The target is a DUF4183 domain-containing protein from Pontibacillus, or possibly one domain of it.

Target sequence: MRKQTKLTHSALIRTLAAPKGCPNLYPPNPLPPQPKETLIKADVYYYYTVADGTKTIYTERDAIVEYGDQGIFPKEQCTYVNLFINGMIQPDAVYSTGNGYLILPEAPDAGVPIILQFVIMKI

Starting minibinder sequence: GYYEVYLKFTLPDGTKAKQLVYLFRDKDGHLVPFKIYYYTDKLKKWKPYAYKEYYKDKDGNLVLFAESN

Co-folded model of the target and the binder:
Amino acid sequence: MRKQTKLTHSALIRTLAAPKGCPNLYPPNPLPPQPKETLIKADVYYYYTVADGTKTIYTERDAIVEYGDQGIFPKEQCTYVNLFINGMIQPDAVYSTGNGYLILPEAPDAGVPIILQFVIMKI
Amino acid sequence: GYYEVYLKFTLPDGTKAKQLVYLFRDKDGHLVPFKIYYYTDKLKKWKPYAYKEYYKDKDGNLVLFAESN
Repeated sequence: MRKQTKLTHSALIRTLAAPKGCPNLYPPNPLPPQPKETLIKADVYYYYTVADGTKTIYTERDAIVEYGDQGIFPKEQCTYVNLFINGMIQPDAVYSTGNGYLILPEAPDAGVPIILQFVIMKI
Repeated sequence: GYYEVYLKFTLPDGTKAKQLVYLFRDKDGHLVPFKIYYYTDKLKKWKPYAYKEYYKDKDGNLVLFAESN
């Protein structure tokens, strides 16, 4: 049914105060003020597959293209990447992605959805 | 400058989710996220994720100071 998902996103630019307990927080002050909500272009692509209960390495061959987009993007082509297992976002430190592959620390239970979200912001 | 970006999306499995992403543009023009919060209908609250903190050294280079999951 669903082929590809693109989202309309709002951006707000403002000065962030330095967080407490982190006095050297970078980056510098924001650019000139922007409208409270401005629509930006953000391309969002998905890799969707379903765990078999044994595999920890997933490739583009495992993609269920009816629910996602093509391929597994290299992180370098994206603003950021998120991994969702059973609808729960996973910390970046626990998995690896590269061009065409995803490596998990352990196999998810059979039937569990595995979703990579690739976000490319155009600001 | 800092950007605060609010994203609403539907995951391929139908889950409704939201993200708040804080980014800066480094001197080479790359967008670098340093805080990400997410929200799903199941959580019904914002949860921090992928927290990164940077500082600028004497040579103007961005150096990762802290990272959280």

All structures and outcomes here are computed predictions, and none has been checked by experiment.

## Step 1

Statement: making Y2->W, L43->A, L62->Y and N69->F in the starting binder, our first template, would impair predicted recognition of the target. True?

Result: Not true; predicted recognition stays about steady, and the template is kept. Binder Y2 rests on target L16, whereas W2 hydrogen-bonds to it backbone to backbone and leans on A18. F69 only grazes target P91, which N69 lies against. Positions 43 and 62 make no lasting contact.

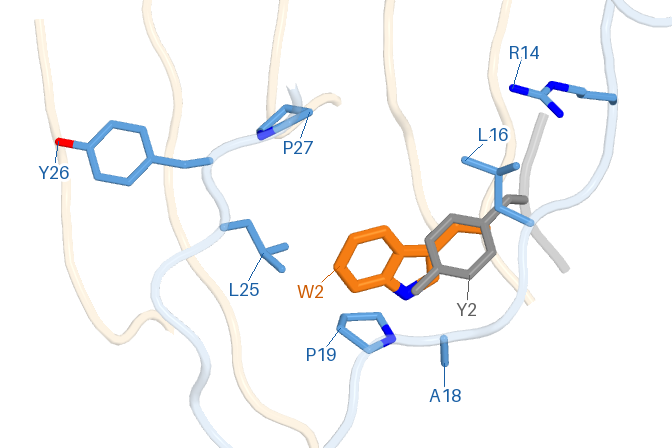
Y2->W near target L16, A18 and P19, with the old side chain gray, the new one orange and target residues blue. In every panel, a dashed line is a polar contact in that particular model; a bond that most other predictions lack is treated as absent in the text.

## Step 2

What would you expect Y2->L, L31->F, Y38->L and Y54->F to do to the strength of binding, if anything?

Result: Probably weaken it, by the prediction, so the template stays. In the template, binder Y2 meets target L16, L31 meets T79 and I123, Y38 meets I89, and Y54 brushes N24 and L25. The variant has no reliable placement, leaving the cause unclear.

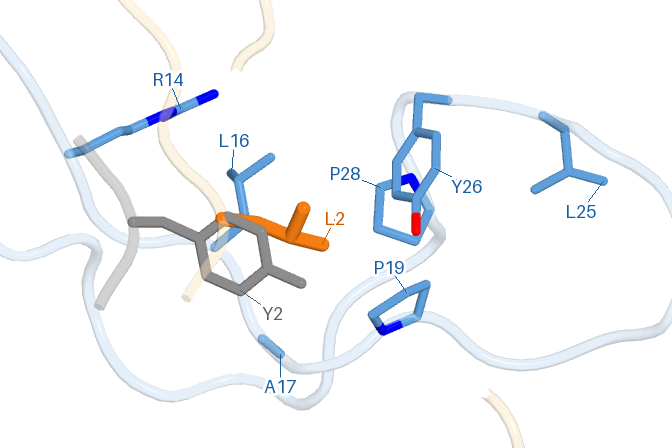
Y2->L near target R14, L16 and P19.

## Step 3

Does the P12->L, N69->K variant represent an improvement in predicted binding?

Result: No, a regression, and it is dropped. Binder P12, in a loop, nestles among target Y46, Y48, Y67 and I115. Leucine keeps Y48 and I115 but loses the other two as the binder shifts. Proline's compact ring may suit this aromatic cluster better, though K69 also gives up target P91.

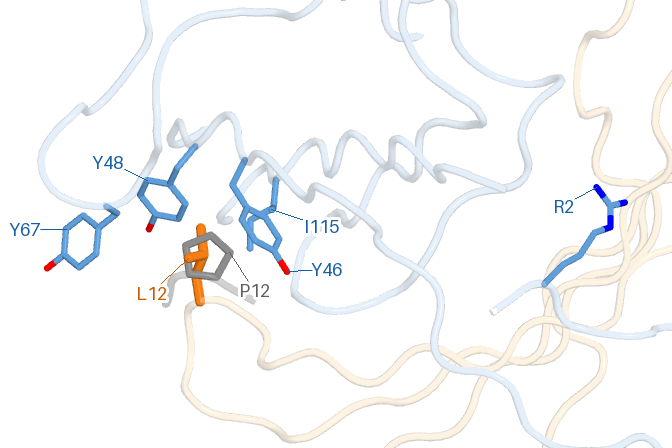
P12->L near target Y46, Y48, Y67 and I115.

## Step 4

If I introduce E4->Y, P12->Y and K35->M, does predicted binding go down?

Result: Yes, it drops sharply, and the template stands. No dependable binding arrangement emerges. Tyrosine cannot form binder E4's salt bridge with target R14, and it may be too bulky for the site that holds P12. Binder K35 has no regular contact to lose.

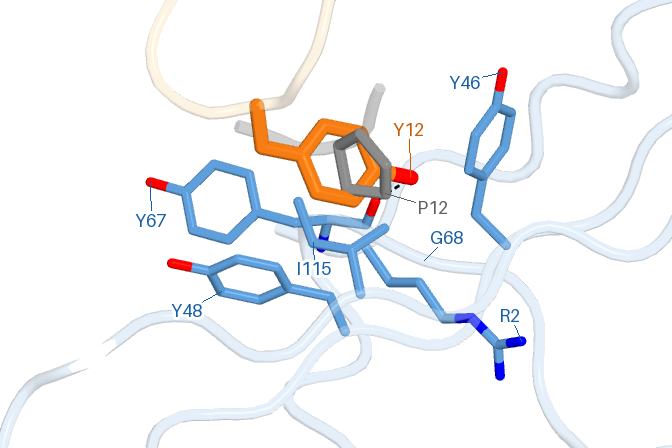
P12->Y near target Y46, Y48, Y67 and I115.

## Step 5

Statement: Y2->H, D13->P, F34->L and K56->L would impair predicted recognition. True?

Result: True, it would be greatly impaired, so none is adopted. The variant's position on the target is uncertain, and the old contacts explain little: binder Y2 touches target L16, D13 skims I115, and the other two make no steady contact. A second proline directly after binder P12 might distort that loop.

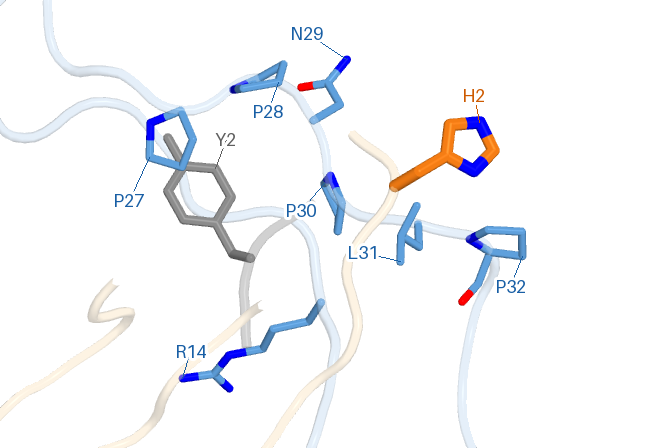
Y2->H, overlaid on the template's pose, near target R14, P27 and P28.

## Step 6

How would you expect Y6->Q, P12->A, L23->R and F65->A to affect binding strength?

Result: They are predicted to weaken it greatly, and the template is unchanged. The variant finds no convincing fit. Alanine offers the target's tyrosine cluster less surface than P12, and arginine puts a charge where binder L23 lies on hydrophobic target M121. Either could be costly. Binder Y6 and F65 have little or no target contact.

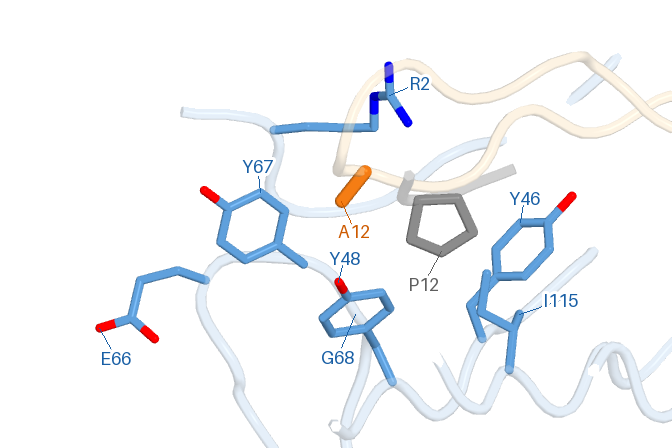
P12->A, overlaid on the template's pose, near target Y46, Y48 and Y67.

## Step 7

Is the Y2->L, E4->D, Y55->R variant an improvement in predicted binding?

Result: No; it is neither better nor worse, so the template remains. Binder D4, still acidic, preserves the salt bridge to target R14. L2 and D4 add backbone hydrogen bonds with target L16 and R14 respectively, while binder Y3 loses target I123. Position 55 stays out of contact.

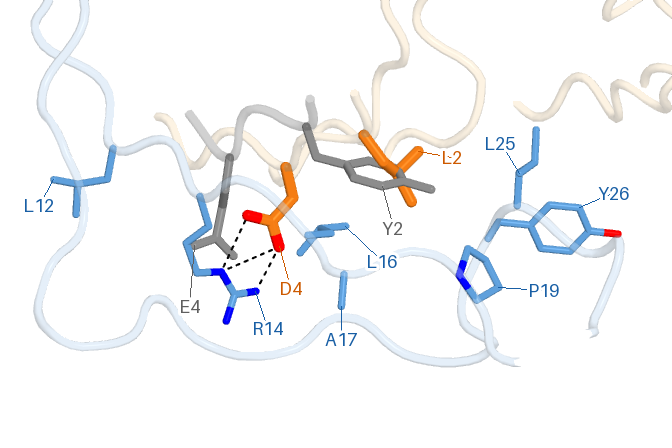
Y2->L and E4->D near target R14, L16 and P19.

## Step 8

So if I introduce Y3->I, F9->M and Y55->W, does predicted binding go down?

Result: Yes, it drops, and the variant is set aside. Two aromatic contacts on the binder's first strand are altered: Y3 against target I13 and I123, and F9 against Q117. Flat rings may cover these surfaces better, but the variant cannot be placed reliably enough to tell.

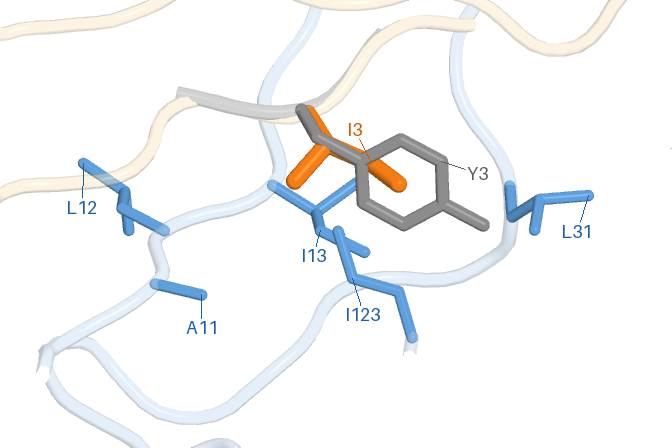
Y3->I, overlaid on the template's pose, near target I13 and I123.

## Step 9

Statement: F9->W and Q19->Y would impair predicted recognition. True?

Result: True, it would be impaired; the template is retained. No clear binding mode is found. Binder Q19, on the second strand, hydrogen-bonds to target Y80, N82 and Q117, and F9 also lies against Q117. Two larger side chains may crowd this spot, and tyrosine is unlikely to reproduce the amide's bonds.

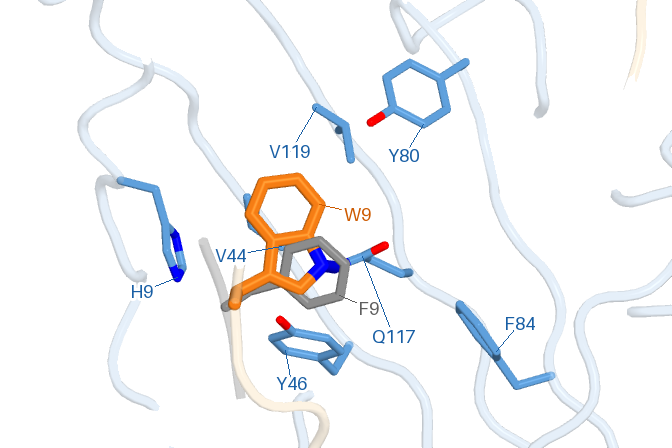
F9->W near target Y46, F84 and Q117.

## Step 10

What do you expect P12->I and K52->H to do to binding strength?

Result: Probably weaken it, according to the model, so neither is kept. Binder I12 holds the three target tyrosines but loses I115. The binder shifts, its N69 leaves target P91, and H52 only brushes target D92. Like leucine, isoleucine covers just part of proline's site, suggesting that shape matters alongside hydrophobicity.

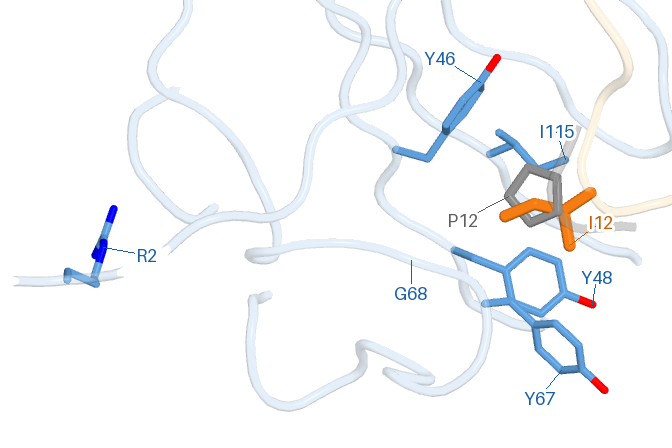
P12->I near target Y46, Y48, Y67 and I115.

## Step 11

Do Y6->I, F34->L, Y49->F and Y51->N together improve predicted binding?

Result: No; it is about the same, and the template carries on. Binder F49 keeps target I89 but loses tyrosine's hydrogen bonds to the backbone of Q90 and D92. Binder V21 and L23 also leave target M121. New contacts may compensate, including binder L34 with target L25 and binder L7 with target V119.

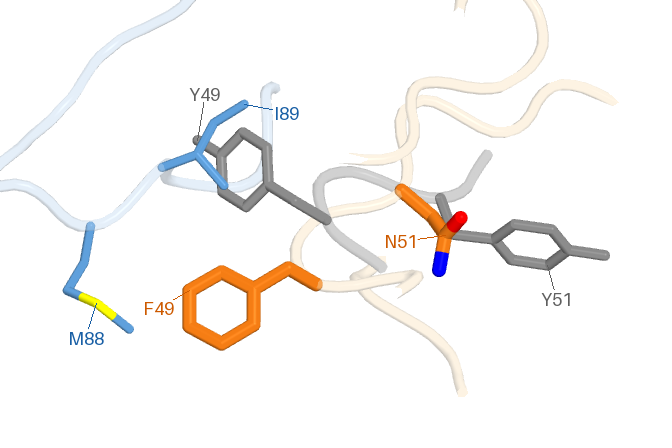
Y49->F and Y51->N, with the old binder overlaid on the new pose, near target M88 and I89.

## Step 12

If I introduce Y2->L, L20->D, Y38->L and L62->M, does predicted binding go down?

Result: No, it goes up, and this variant becomes the template. Binder L2 stays on target L16, adds a backbone hydrogen bond to it and reaches P19. On the third strand, L38 touches target F84 as well as I89, a hydrophobic pair that plausibly suits leucine. Positions 20 and 62 make no lasting contact. Both new leucines also appear in step 2, so their value seems to depend on the accompanying replacements.

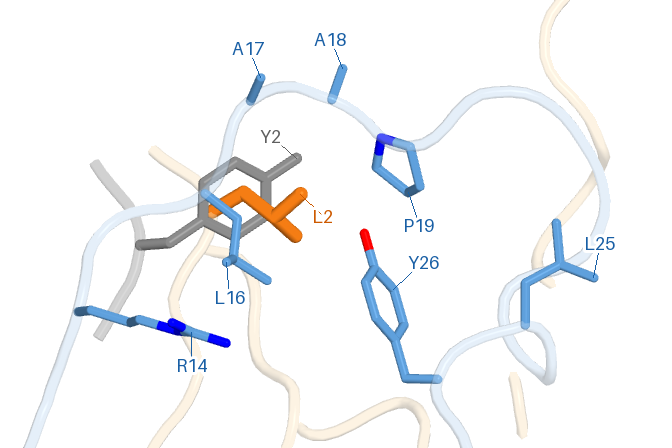
Y2->L near target L16, A18 and P19.

## Step 13

Statement: L2->Y and Y49->K would impair predicted recognition. True?

Result: Not true; it stays about steady, and the template is kept. On the fourth strand, binder Y49 touches target I89 and Q90. K49 keeps I89, forms a salt bridge with D92, and hydrogen-bonds to N82 and the backbone of V81. Losses may offset this: Y2 lacks L2's backbone bond to target L16, and binder E4 and Y22 leave that residue as the binder shifts.

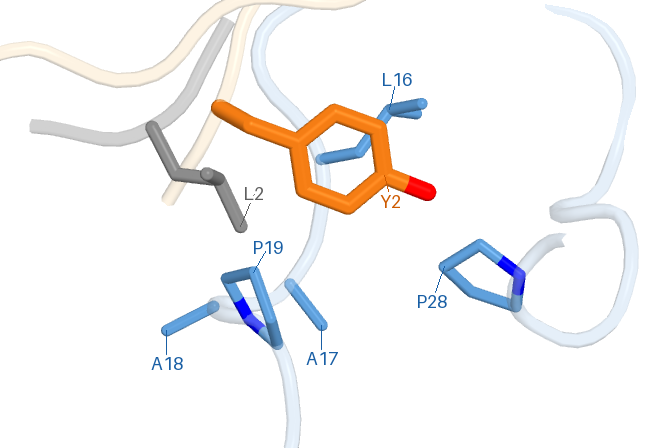
L2->Y near target L16, A18 and P19.

## Step 14

What would you expect Y49->K and Y55->R to do to binding strength, if anything?

Result: Probably nothing, as modelled, so the template stays. Binder K49 again trades target Q90 for V81, N82 and D92, and R55 comes to rest on target P23. Lysine's positive tip complements this polar site, yet the added contacts bring no clear gain.

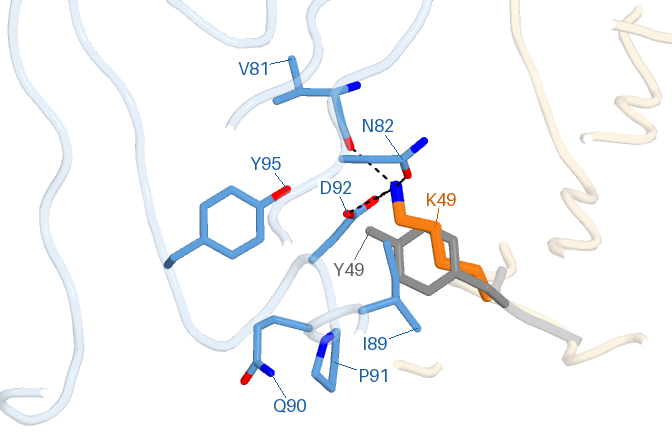
Y49->K near target V81, N82, I89 and D92.

## Step 15

Does the E4->R, Y49->K, A66->D variant represent an improvement in predicted binding?

Result: Yes, an improvement, and it is the new template. Binder K49 makes the same polar links. R4 gives up the salt bridge and backbone bond to target R14, and D66 has no steady contact. The binder shifts, its L2 leaving target L16 while its R25 settles on target I123 and its L31 on I40. Since K49 brings no gain in the previous two steps, the combination or the new seating may be responsible.

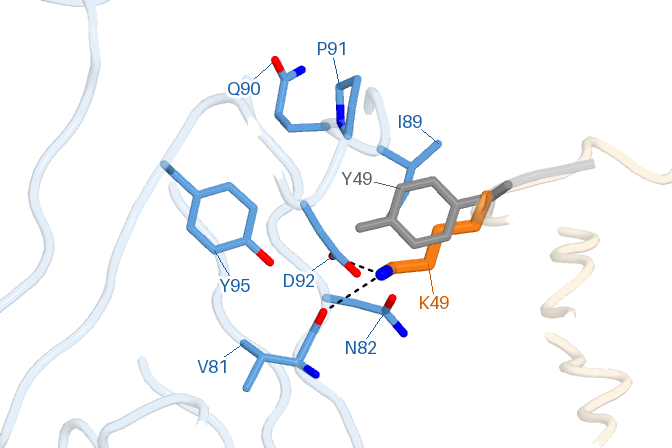
Y49->K beside target V81, N82 and D92.

## Step 16

If I introduce V5->L, P12->A, Q19->H and I36->A, does predicted binding go down?

Result: Yes, it drops steeply, and all four are discarded. The variant has no trustworthy placement. The alanines trim binder P12 at the tyrosine cluster and I36 at target Y80. Histidine may fail to match Q19's bonds to target Y80, N82 and Q117, and leucine adds bulk where V5 meets target I13 and M121. Their effects cannot be separated.

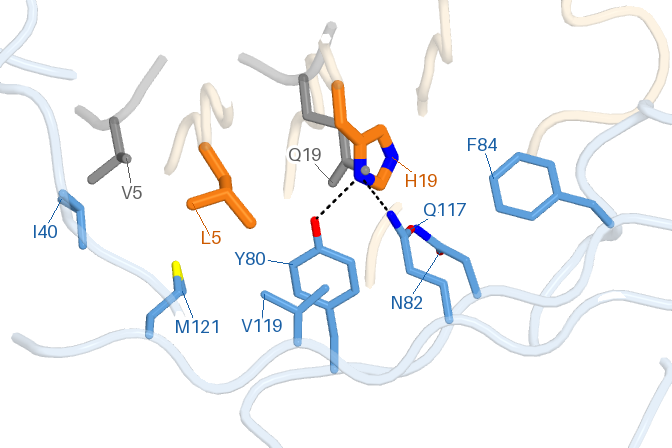
Q19->H and V5->L near target Y80, N82, Q117 and M121.

## Step 17

Statement: D13->E, P33->E, K47->R and Y55->W would impair predicted recognition. True?

Result: True, and severely, so the template holds. The longer binder E13 keeps target I115 and adds Y48, P113 and G87. However, E33 loses proline's contacts with target T79 and Y80, R47 loses I89, and binder L31 slips off target I40 and M121. W55 makes no lasting contact. Loosening the third strand may outweigh the gains in the loop.

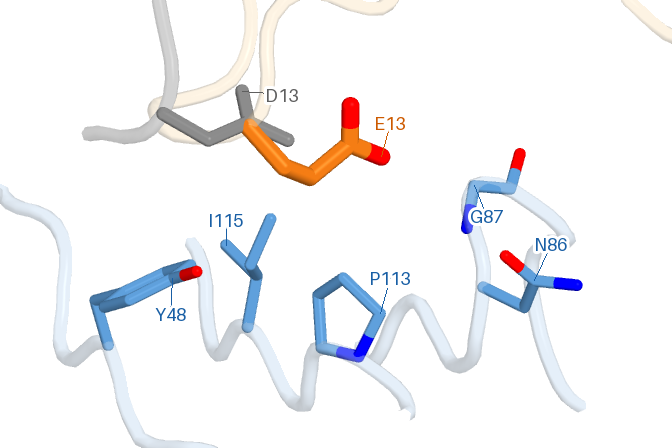
D13->E near target Y48, G87, P113 and I115.

## Step 18

How would you expect L2->Y and T40->D to change binding strength?

Result: They are predicted to strengthen it, and both enter the template. Binder L2 has had no steady contact since step 15, and the larger tyrosine reaches target L16. D40, like T40, stays out of contact. As the binder shifts, its L11 gains target I115, D13 gains P113 and T15 gains G87, though its P33, L38 and K47 lose some packing. Neither replacement can be credited alone.

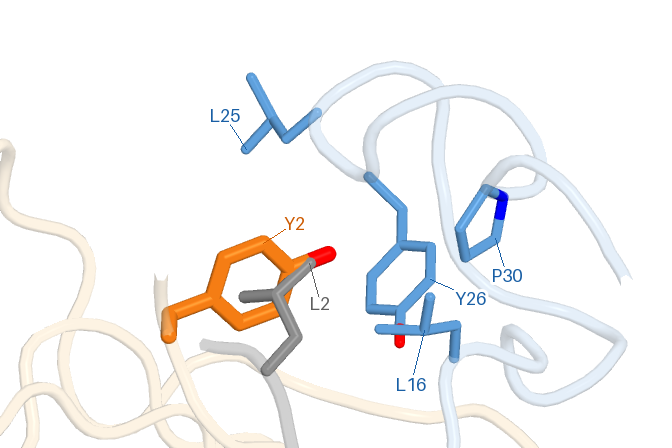
L2->Y near target L16, L25 and Y26.

## Step 19

Is the T15->D, Y37->H variant an improvement in predicted binding?

Result: No, a large regression, and the template is unchanged. Binder D15 loses threonine's contact with target G87, and H37 loses a faint one with target L25. Binder L11, D13 and A17 also let go of target I115, P113 and F84 respectively. A second acid near binder D13 may unsettle this end of the strand pair.

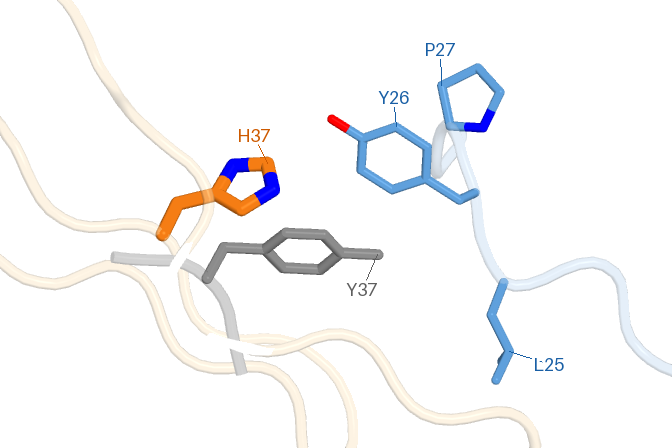
Y37->H near target L25, Y26 and P27.

## The resulting design

The best design is the template from step 18, predicted to bind far better than the start and with a confidently modelled interface. It carries E4->R, L20->D, Y38->L, T40->D, Y49->K, L62->M and A66->D, with position 2 back at tyrosine.

Final sequence: GYYRVYLKFTLPDGTKAKQDVYLFRDKDGHLVPFKIYLYDDKLKKWKPKAYKEYYKDKDGNMVLFDESN

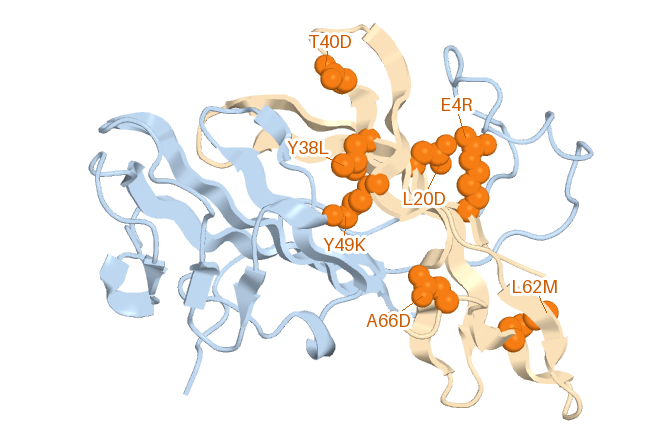
The whole final complex, target pale blue and binder pale orange, with side chains that differ from the start as orange spheres.

## What this target wants

The predictions favor proline at binder position 12, among target Y46, Y48, Y67 and I115, with a hydrophobic L11 beside it. They also favor F9 against target V44 and Q117, and the amide of Q19 bonding to target Y80 and Q117. Every variant changing position 9, 12 or 19 fares worse, although none changes one alone.

Nonpolar side chains suit the rest of the core: binder L7, V21, L23 and L31 around target M121, Y3 at I40 and I123, P33 at T79, I36 at Y80, and L38 at I89. Lysine at binder position 49 complements target N82 and D92, though it accompanies a gain in only one combination. Positions 2 and 4, near target L16, are more tolerant, and the salt bridge to target R14 appears dispensable.

The predictions argue against replacing P12, putting rings at position 19, or adding charge at binder positions 15, 23 and 33, with the caution that each comes from a combined change. Extra contacts at one site offer no assurance of a gain when packing elsewhere is lost.